An arginine in one of the target's loops sits at the center of this site, held between the VH and VL chains of an antibody Fv. The target is a bacterial ASCH domain-containing protein. The structures and outcomes here are all computed, so read any effect on binding as a prediction.

Target sequence: MPALNFKKQFAPKVESGEKRQTIRACREDGKNPHPGQTLYLYTGMRTKSCRKLREETCRESLPVYMDAQENGMVDVFIGGDLLSSADVEKLAVADGFDSSDEFIKFFSCCLPFKGYLILW

Starting Fv: VH: EVQLVQSGPELKKPGASVKVSCKASGYTFTDYDLNWVRQAPGQGLEWMGWISPRFDMRTYADDFKGRFVFSLDTSVSTAYLQISSLKAEDTAVYYCERLQDKYNWGQGTLVTVSS VL: DIQVTQSPSSLSASVGDRVTITCITSTDDDSEFNWYQQKPGKVPKLLISGATKLEPGVPSRFSGSGSGTDFTLTISSLQPEDVATYYCLQQNAEIGTFGQGTKVEIK

Structure prediction before any mutation:
Amino acid sequence: MPALNFKKQFAPKVESGEKRQTIRACREDGKNPHPGQTLYLYTGMRTKSCRKLREETCRESLPVYMDAQENGMVDVFIGGDLLSSADVEKLAVADGFDSSDEFIKFFSCCLPFKGYLILW
Amino acid sequence: EVQLVQSGPELKKPGASVKVSCKASGYTFTDYDLNWVRQAPGQGLEWMGWISPRFDMRTYADDFKGRFVFSLDTSVSTAYLQISSLKAEDTAVYYCERLQDKYNWGQGTLVTVSS
Amino acid sequence: DIQVTQSPSSLSASVGDRVTITCITSTDDDSEFNWYQQKPGKVPKLLISGATKLEPGVPSRFSGSGSGTDFTLTISSLQPEDVATYYCLQQNAEIGTFGQGTKVEIK
């Protein structure tokens, strides 16, 4: 059963139902969530503050690719489609960030990034 | 009382495999997670990684990706560490530690690898 | 990556002295912080969990303080039985890192 841990900064939005998605790197065991699977959403895993936020059903799982251009701008691809700056802003807010700048900064240490957008 | 009882010392040649067990008692095995920790002779503690019976998840520190495999047998409340293709530098005491609450350590398992 | 710098690497003090050991970490990313004692030839033992919570059976002369990235273990009055190596551990949902240890001896 796929269990997903959320950082403290995102946990309230996941628990309230405001945040209905997450972006994760590909799992080493290849067991990425699929549509229809139950998702167990937690915070504080491996600590004494561990608690369940919600149980949800995976609605979609879409490939994510992010990479920096030579000019320092970051391209974001969802399902193979390059997102506009406006769509990156929408993605960032849906993912629980205050802005696309914060979203890009969060992932900048991990470029090029390959993973999945998991929706519920 | 929480207890973690590990398997006895092992003497192995390079290239062999070893499987260390960590049998839990005094609690519901599937409610708590375990660290695996290595201590080479005369050295400090080294975090190897983590296994969760609760989440059926495991994570390895970078230096322990590859030859080191964590596994579980929940029917006997036991965690395992398997090391393949043993090298002399794998000589160490290996510990399991229960996490989150009522922390406890196994007694350690000395694995000696010598030609 | 979590980096942990523990200091000092060793110290020697007299019975009754106040001893402090410090760990500085590179991040506070949803982490839990613990202090361990390992006496010579023995298995490690948890002294303090969550930076400040004294574990059952641990003498009250041990205390932990700090938050964020700076953490301190204090022994208010060192006793002969406190001769050991002390380790901090910081861990989160992804990784854990021990400090390199502090060997405490009696003069």
């Amino acid at each position: 059963m796929p269990a997903l841990n959320f950082k403290k900064q995102f946990a309230p939005k996941v628990e309230s139902g405001e945040k209905r998605q997450t972006i994760r790197a590909c799992r080493e065991d290849g067991k990425n969530p699929h549509p229809g699977q139950t998702l167990y959403l937690y915070t504080g895993m491996r600590t004494k503050s561990c608690r369940k936020l919600r149980e949800e059903t995976c609605r979609e799982s879409l490939p994510v690719y992010m990479d920096a251009q030579e000019n320092g701008m970051v391209d974001v691809f969802i399902g193979g489609d390059l997102l506009s700056s406006a769509d990156v802003e929408k993605l960032a807010v849906a993912d629980g960030f205050d802005s696309s700048d914060e979203f890009i900064k969060f992932f900048s240490c991990c470029l090029p990034f390959k993973g999945y957008l998991i929706l519920w | 009382e929480v207890q973690l009882v590990q398997s006895g010392p092992e003497l192995k040649k390079p290239g062999a495999s070893v499987k260390v067990s960590c049998k839990a008692s005094g609690y519901t095995f599937t409610d708590y997670d375990l660290n695996w920790v290595r201590q080479a002779p005369g050295q400090g503690l080294e975090w190897m990684g983590w296994i969760s019976p609760r989440f059926d998840m495991r994570t390895y520190a970078d230096d322990f990706k590859g030859r080191f495999v964590f596994s579980l047998d929940t029917s006997v409340s036991t965690a395992y560490l398997q090391i393949s293709s043993l090298k002399a530098e794998d000589t160490a005491v290996y510990y399991c530690e229960r996490l989150q609450d009522k922390y406890n350590w196994g007694q350690g398992t000395l694995v000696t690898v010598s030609s | 990556d979590i980096q942990v710098t523990q200091s000092p690497s060793s110290l020697s003090a007299s019975v009754g002295d106040r001893v402090t050991i410090t760990c500085i970490t590179s991040t506070d990313d949803d982490s839990e912080f613990n202090w361990y004692q390992q006496k010579p030839g023995k298995v490690p033992k948890l002294l303090i969990s969550g930076a400040t919570k004294l574990e059952p059976g641990v003498p009250s002369r041990f205390s932990g303080s700090g938050s964020g990235t700076d953490f301190t273990l204090t022994i208010s009055s060192l006793q002969p039985e406190d001769v050991a190596t002390y380790y901090c551990l910081q861990q989160n949902a992804e990784i854990g890192t021990f400090g390199q240890g502090t060997k405490v001896e009696i003069k």

Numbering runs sequentially along each chain rather than by an antibody scheme. Binder residues are marked VH or VL, and unmarked residues belong to the target.

That arginine is Arg46, in a loop with Met45, Thr47 and Lys48. VL also reaches Lys7 and Lys8, while VH covers a hydrophobic patch around Ala3, Tyr42 and Met45. Each mutant is compared with the baseline, the best design so far, which is initially the starting Fv.

VH W50Q, in CDR-H2, performs about the same as the baseline in silico. VH Trp50 packs against Arg46, and glutamine keeps that contact while adding a hydrogen bond. The bond may offset the loss of the broad aromatic surface. Tryptophan stays.

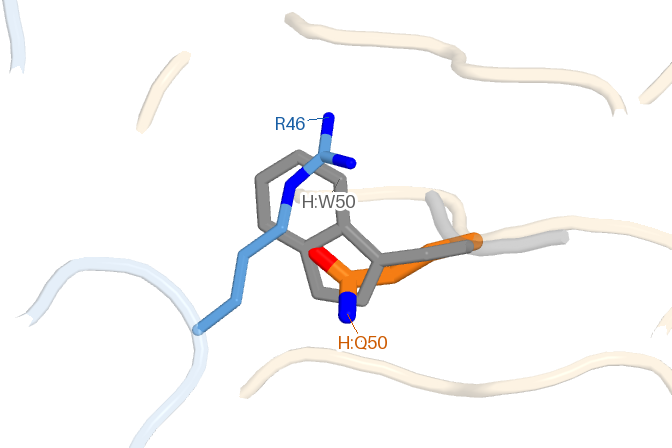
VH W50Q beside Arg46, with the old side chain gray, the new one orange and target residues blue. Each close-up shows one of several predicted models, with close polar atoms joined by dashes; the discussion ignores those that don't recur across predictions.

The mutant combining VL E32D and A93R is less likely to bind, by the model. In the baseline, VL Glu32 (CDR-L1) rests on Thr47 and hydrogen-bonds to the Lys48 backbone, while VL Ala93 (CDR-L3) touches Asn5 and bonds to Arg46 through its own backbone. The mutant has no reliable modeled pose. Aspartate may be too short, or arginine too bulky and positive beside Arg46, but the effects cannot be separated.

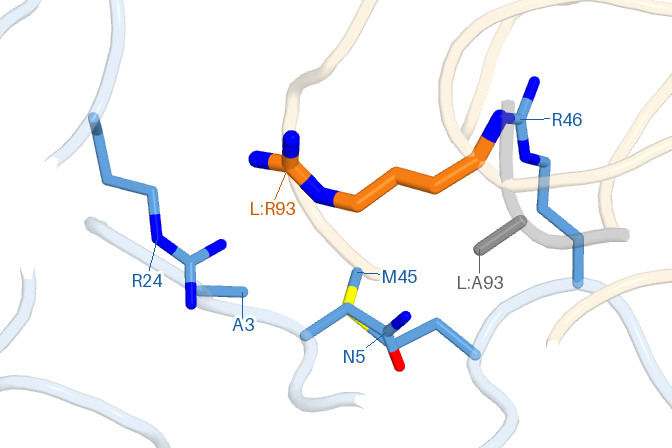
VL A93R with Asn5, Arg24, Met45 and Arg46.

VL E32Q on its own underperforms in silico. Glutamine has the reach of glutamate, yet the model cannot place this mutant with confidence. That suggests the negative charge matters where VL Glu32 meets the Thr47–Lys48 stretch.

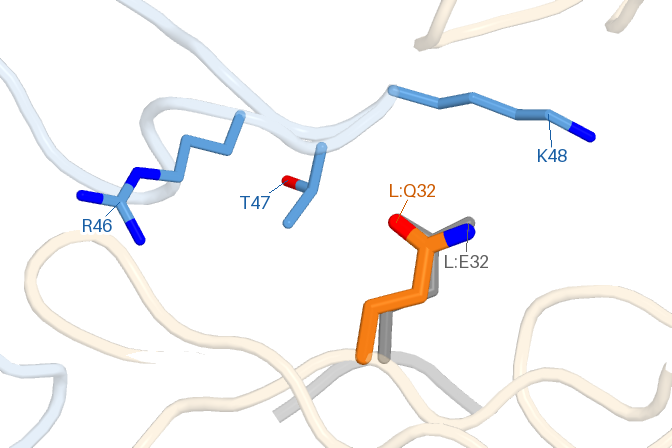
VL E32Q near Arg46, Thr47 and Lys48.

With VL D30G, in CDR-L1, the Fv is less likely to bind, by the model. VL Asp30 lies against Lys7 and Lys8 and hydrogen-bonds to the Lys8 backbone. Glycine removes an acid from between those lysines and may loosen the CDR, either of which could explain why the docking becomes uncertain.

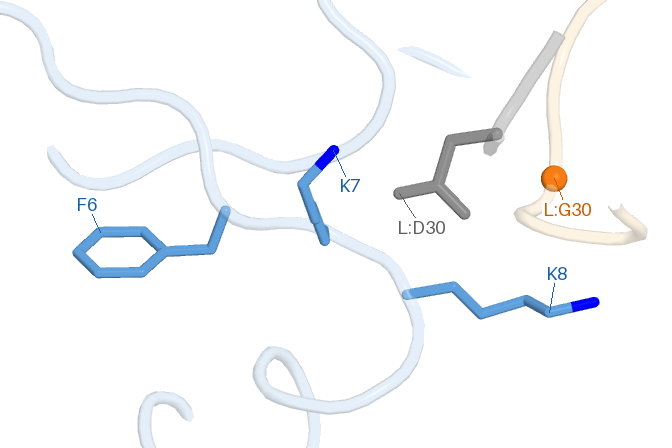
VL D30G alongside Phe6, Lys7 and Lys8.

VL K53T, in CDR-L2, outperforms the baseline in silico. VL Lys53 puts a positive charge close to Lys48, whereas the short, neutral threonine only grazes it. With no new bond formed, the gain probably comes from relieving repulsion. This mutant becomes the baseline.

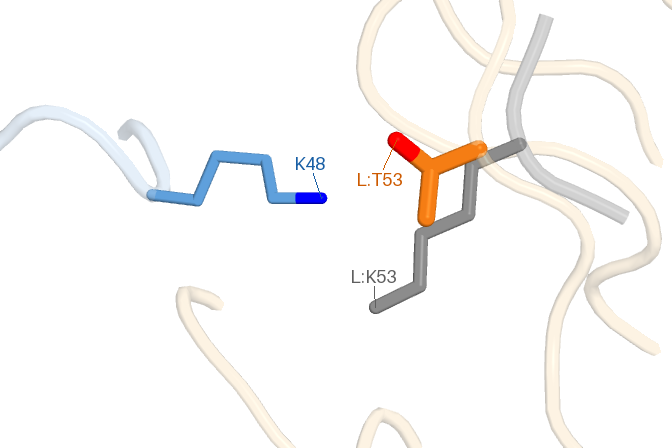
VL K53T opposite Lys48.

The CDR-H2 replacement VH F55I underperforms in silico. VH Phe55 spreads its ring over Ala3, Tyr42 and Met45, and with isoleucine no dependable pose emerges. Hydrophobicity alone seems insufficient, perhaps because a smaller, branched side chain cannot cover the patch.

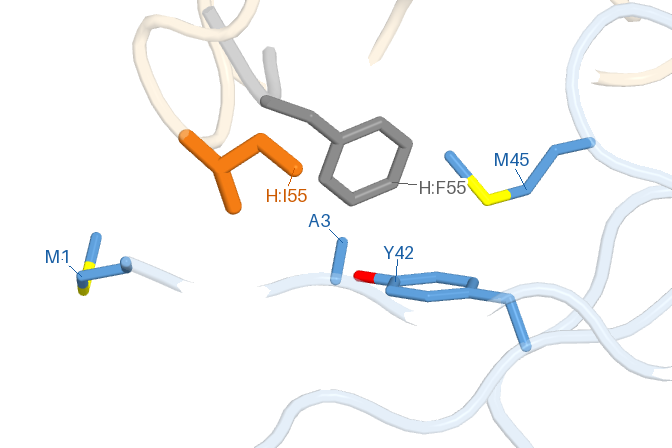
VH F55I among Met1, Ala3, Tyr42 and Met45.

Pairing VL T53K with N92D gives a mutant that is less likely to bind, by the model, and whose placement is unresolved. VL Thr53 only brushes Lys48, and VL Asn92, in CDR-L3, makes just glancing contact with Met45, Arg46 and Thr47. Restoring the lysine presumably restores the repulsion, so this says little about the aspartate itself.

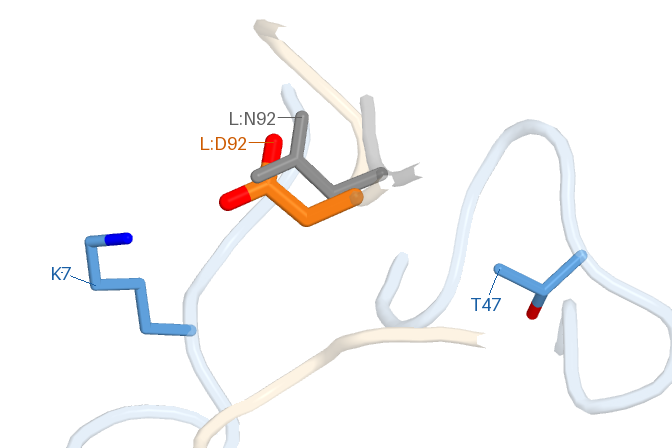
VL N92D with Lys7 and Thr47.

VL E94G, also in CDR-L3, underperforms in silico and yields no trustworthy pose. VL Glu94 hydrogen-bonds to Arg46 through its backbone, which glycine still has, so the contacts do not explain the drop. Extra flexibility or the lost negative charge could be responsible.

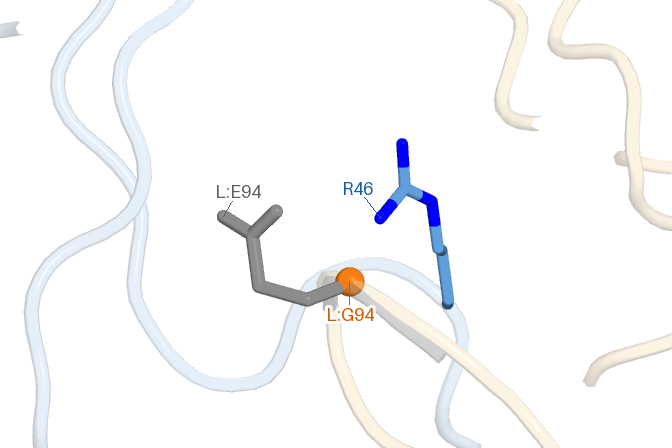
VL E94G next to Arg46.

Tried again on the baseline carrying VL Thr53, VL D30G is once more less likely to bind, by the model. Without the aspartate that sits against Lys7 and Lys8, the pose is again uncertain. Easing the repulsion at Lys48 apparently does not make this contact dispensable.

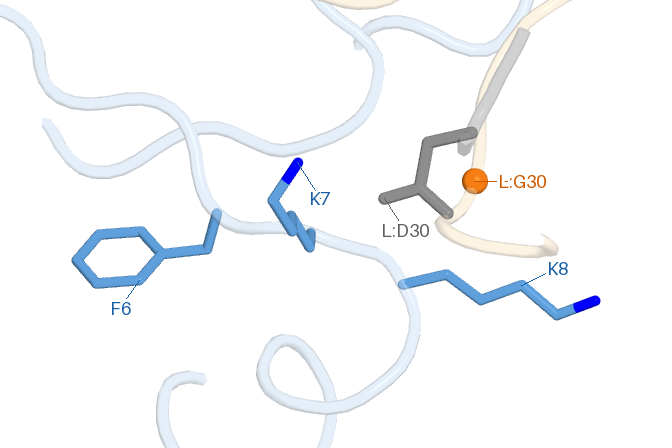
VL D30G with Phe6, Lys7 and Lys8.

The double replacement VL D29W and T53W underperforms in silico. It removes the salt bridge from VL Asp29, in CDR-L1, to Lys7 and puts a large ring where threonine scarcely reaches Lys48. The model settles on no convincing arrangement. Lost charge pairing and crowding are both plausible, and neither position can be singled out.

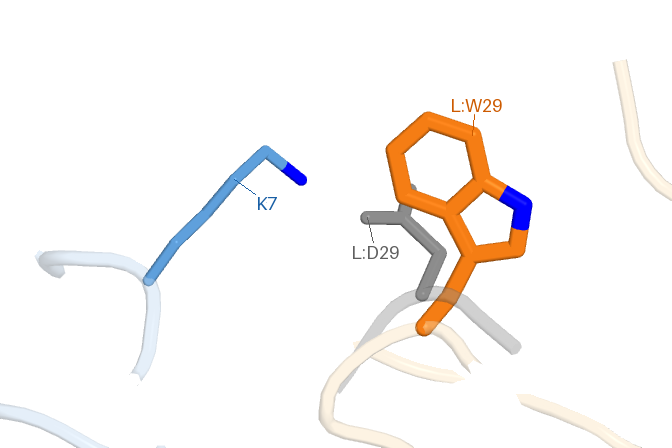
VL D29W facing Lys7.

VL T53D together with G96A outperforms the baseline in silico by a wide margin. VL Asp53 turns a faint contact with Lys48 into a salt bridge. VL residue 96, in CDR-L3, has no persistent target contact as either glycine or alanine. Elsewhere, VL Gln91 gains a hydrogen bond to the Arg46 backbone, and VH Phe55 trades Met45 for Tyr40.

The salt bridge is the most direct explanation, but alanine may also help by stiffening its loop, and neither replacement is tested alone. Both go into the new baseline.

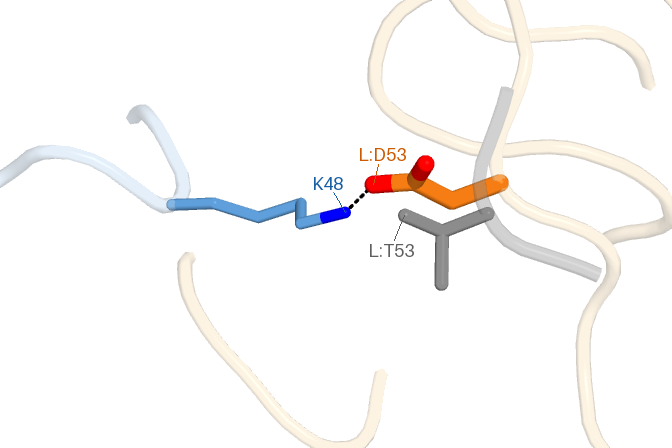
VL T53D opposite Lys48.

VH M57E, in CDR-H2, makes the Fv more likely to bind, by the model. VH Met57 packs on Ala3 in this baseline, while glutamate forms a salt bridge with Arg27. VH Phe55 also regains Met45 and VH Gln100 picks up Cys50, though VL Gln91 loses its bond to Arg46. Pairing with another of the target's positive charges seems worth more than the small hydrophobic contact, and the baseline now includes VH Glu57.

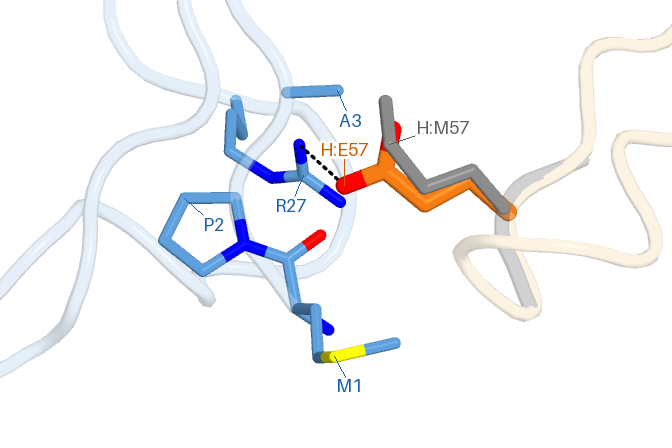
VH M57E with Met1, Pro2, Ala3 and Arg27.

At the same position, VH E57Y underperforms heavily in silico. Tyrosine packs on Ala3 and Arg27 and hydrogen-bonds to both Arg27 and the Ala3 backbone, and the VL Gln91 bond returns. The interface looks richer, but the salt bridge is gone. As with methionine, neutral contacts appear to be a poor substitute for charge here.

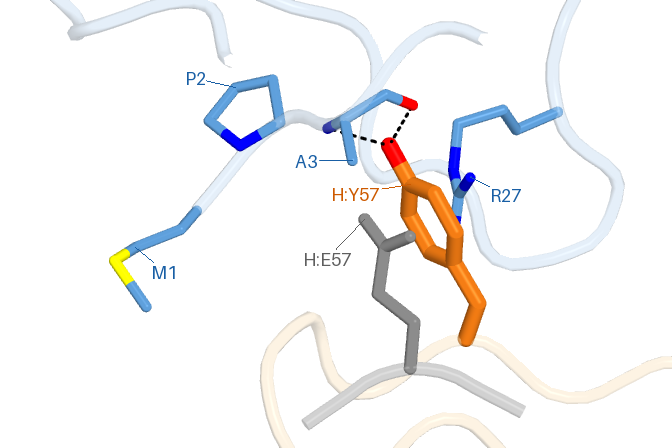
VH E57Y with Met1, Pro2, Ala3 and Arg27.

The framework replacement VL S49D is about as likely to bind as the baseline, by the model. VL Ser49 already touches and hydrogen-bonds to Lys48. Aspartate makes that bond a salt bridge, but VH Tyr103 loses its packing on the same lysine. The changes may cancel, or another acid may add little once VL Asp53 is present. Serine stays.

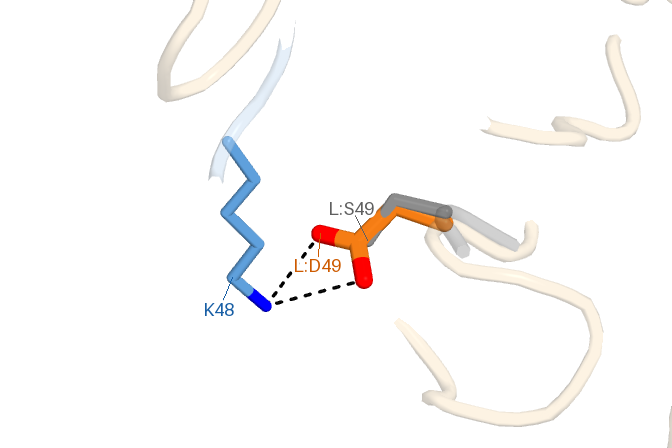
VL S49D beside Lys48.

With VL E32N and Q91E, the Fv is far less likely to bind, by the model. VL Asn32 keeps Thr47 but loses the packing and backbone hydrogen bond that glutamate makes with Lys48. In CDR-L3, VL Gln91 packs on Arg46, whereas VL Glu91 only skims Thr47.

The disruption spreads. The salt bridges from VH Asp33 to Arg46 and from VL Asp53 to Lys48 disappear, as does the packing of VL Ser49 on Lys48. A new bridge from VL Glu55 to Lys48 does not make up for them. The earlier E32Q result makes position 32 a suspect, but either replacement could contribute.

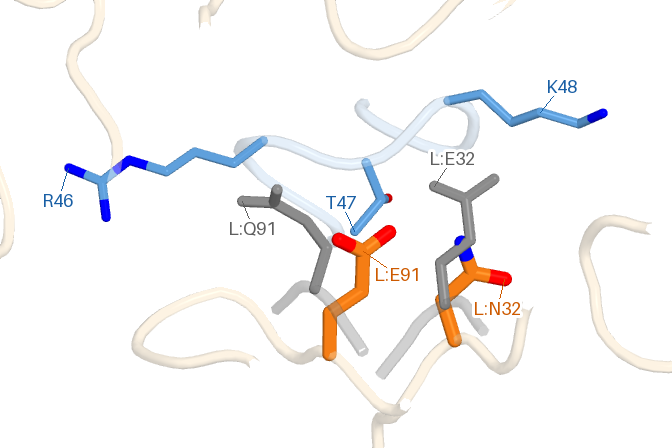
VL E32N and Q91E around Arg46, Thr47 and Lys48.

The best design overall differs from the start by VH M57E, VL K53D and VL G96A. It far outperforms the starting Fv in silico, and its interface is modeled with confidence.

Final Fv: VH: EVQLVQSGPELKKPGASVKVSCKASGYTFTDYDLNWVRQAPGQGLEWMGWISPRFDERTYADDFKGRFVFSLDTSVSTAYLQISSLKAEDTAVYYCERLQDKYNWGQGTLVTVSS VL: DIQVTQSPSSLSASVGDRVTITCITSTDDDSEFNWYQQKPGKVPKLLISGATDLEPGVPSRFSGSGSGTDFTLTISSLQPEDVATYYCLQQNAEIATFGQGTKVEIK

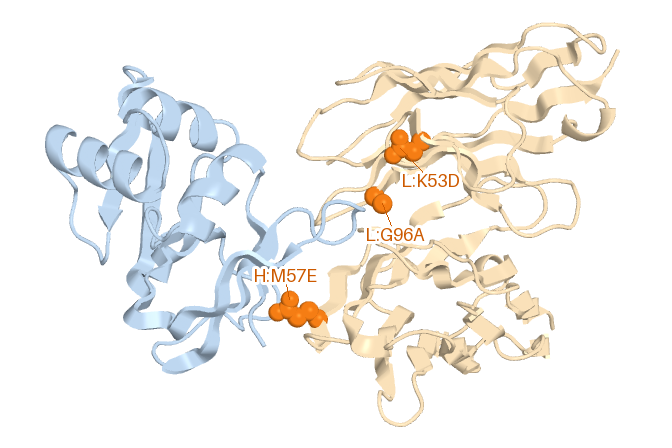
The whole final complex, with the target pale blue, the binder pale orange and side chains that differ from the start shown as orange spheres.

Against this target, the predictions favor acids placed where they can reach particular basic residues: VH Glu57 for Arg27, VL Asp53 for Lys48, and VL Asp29 and Asp30 for Lys7 and Lys8. VL position 32 does best as glutamate, reaching the Lys48 backbone. The final model also pairs VH Lys65 with Glu28, though that contact is untested.

Arg46 sits in a cradle of VH Asp33, Trp50, Leu99 and Gln100 with VL Gln91 and Ala93, in which glutamine can stand in at VH 50. The patch around Ala3, Tyr40, Tyr42 and Met45 prefers the aromatic ring of VH Phe55 to isoleucine.

The predictions argue against a positive charge facing Lys48, glycine at VL 30 or 94, and neutral side chains at VL 32 or VH 57. Extra acid is no automatic gain, however. It seems most useful where it replaces a repulsion or reaches a charge that has no partner yet.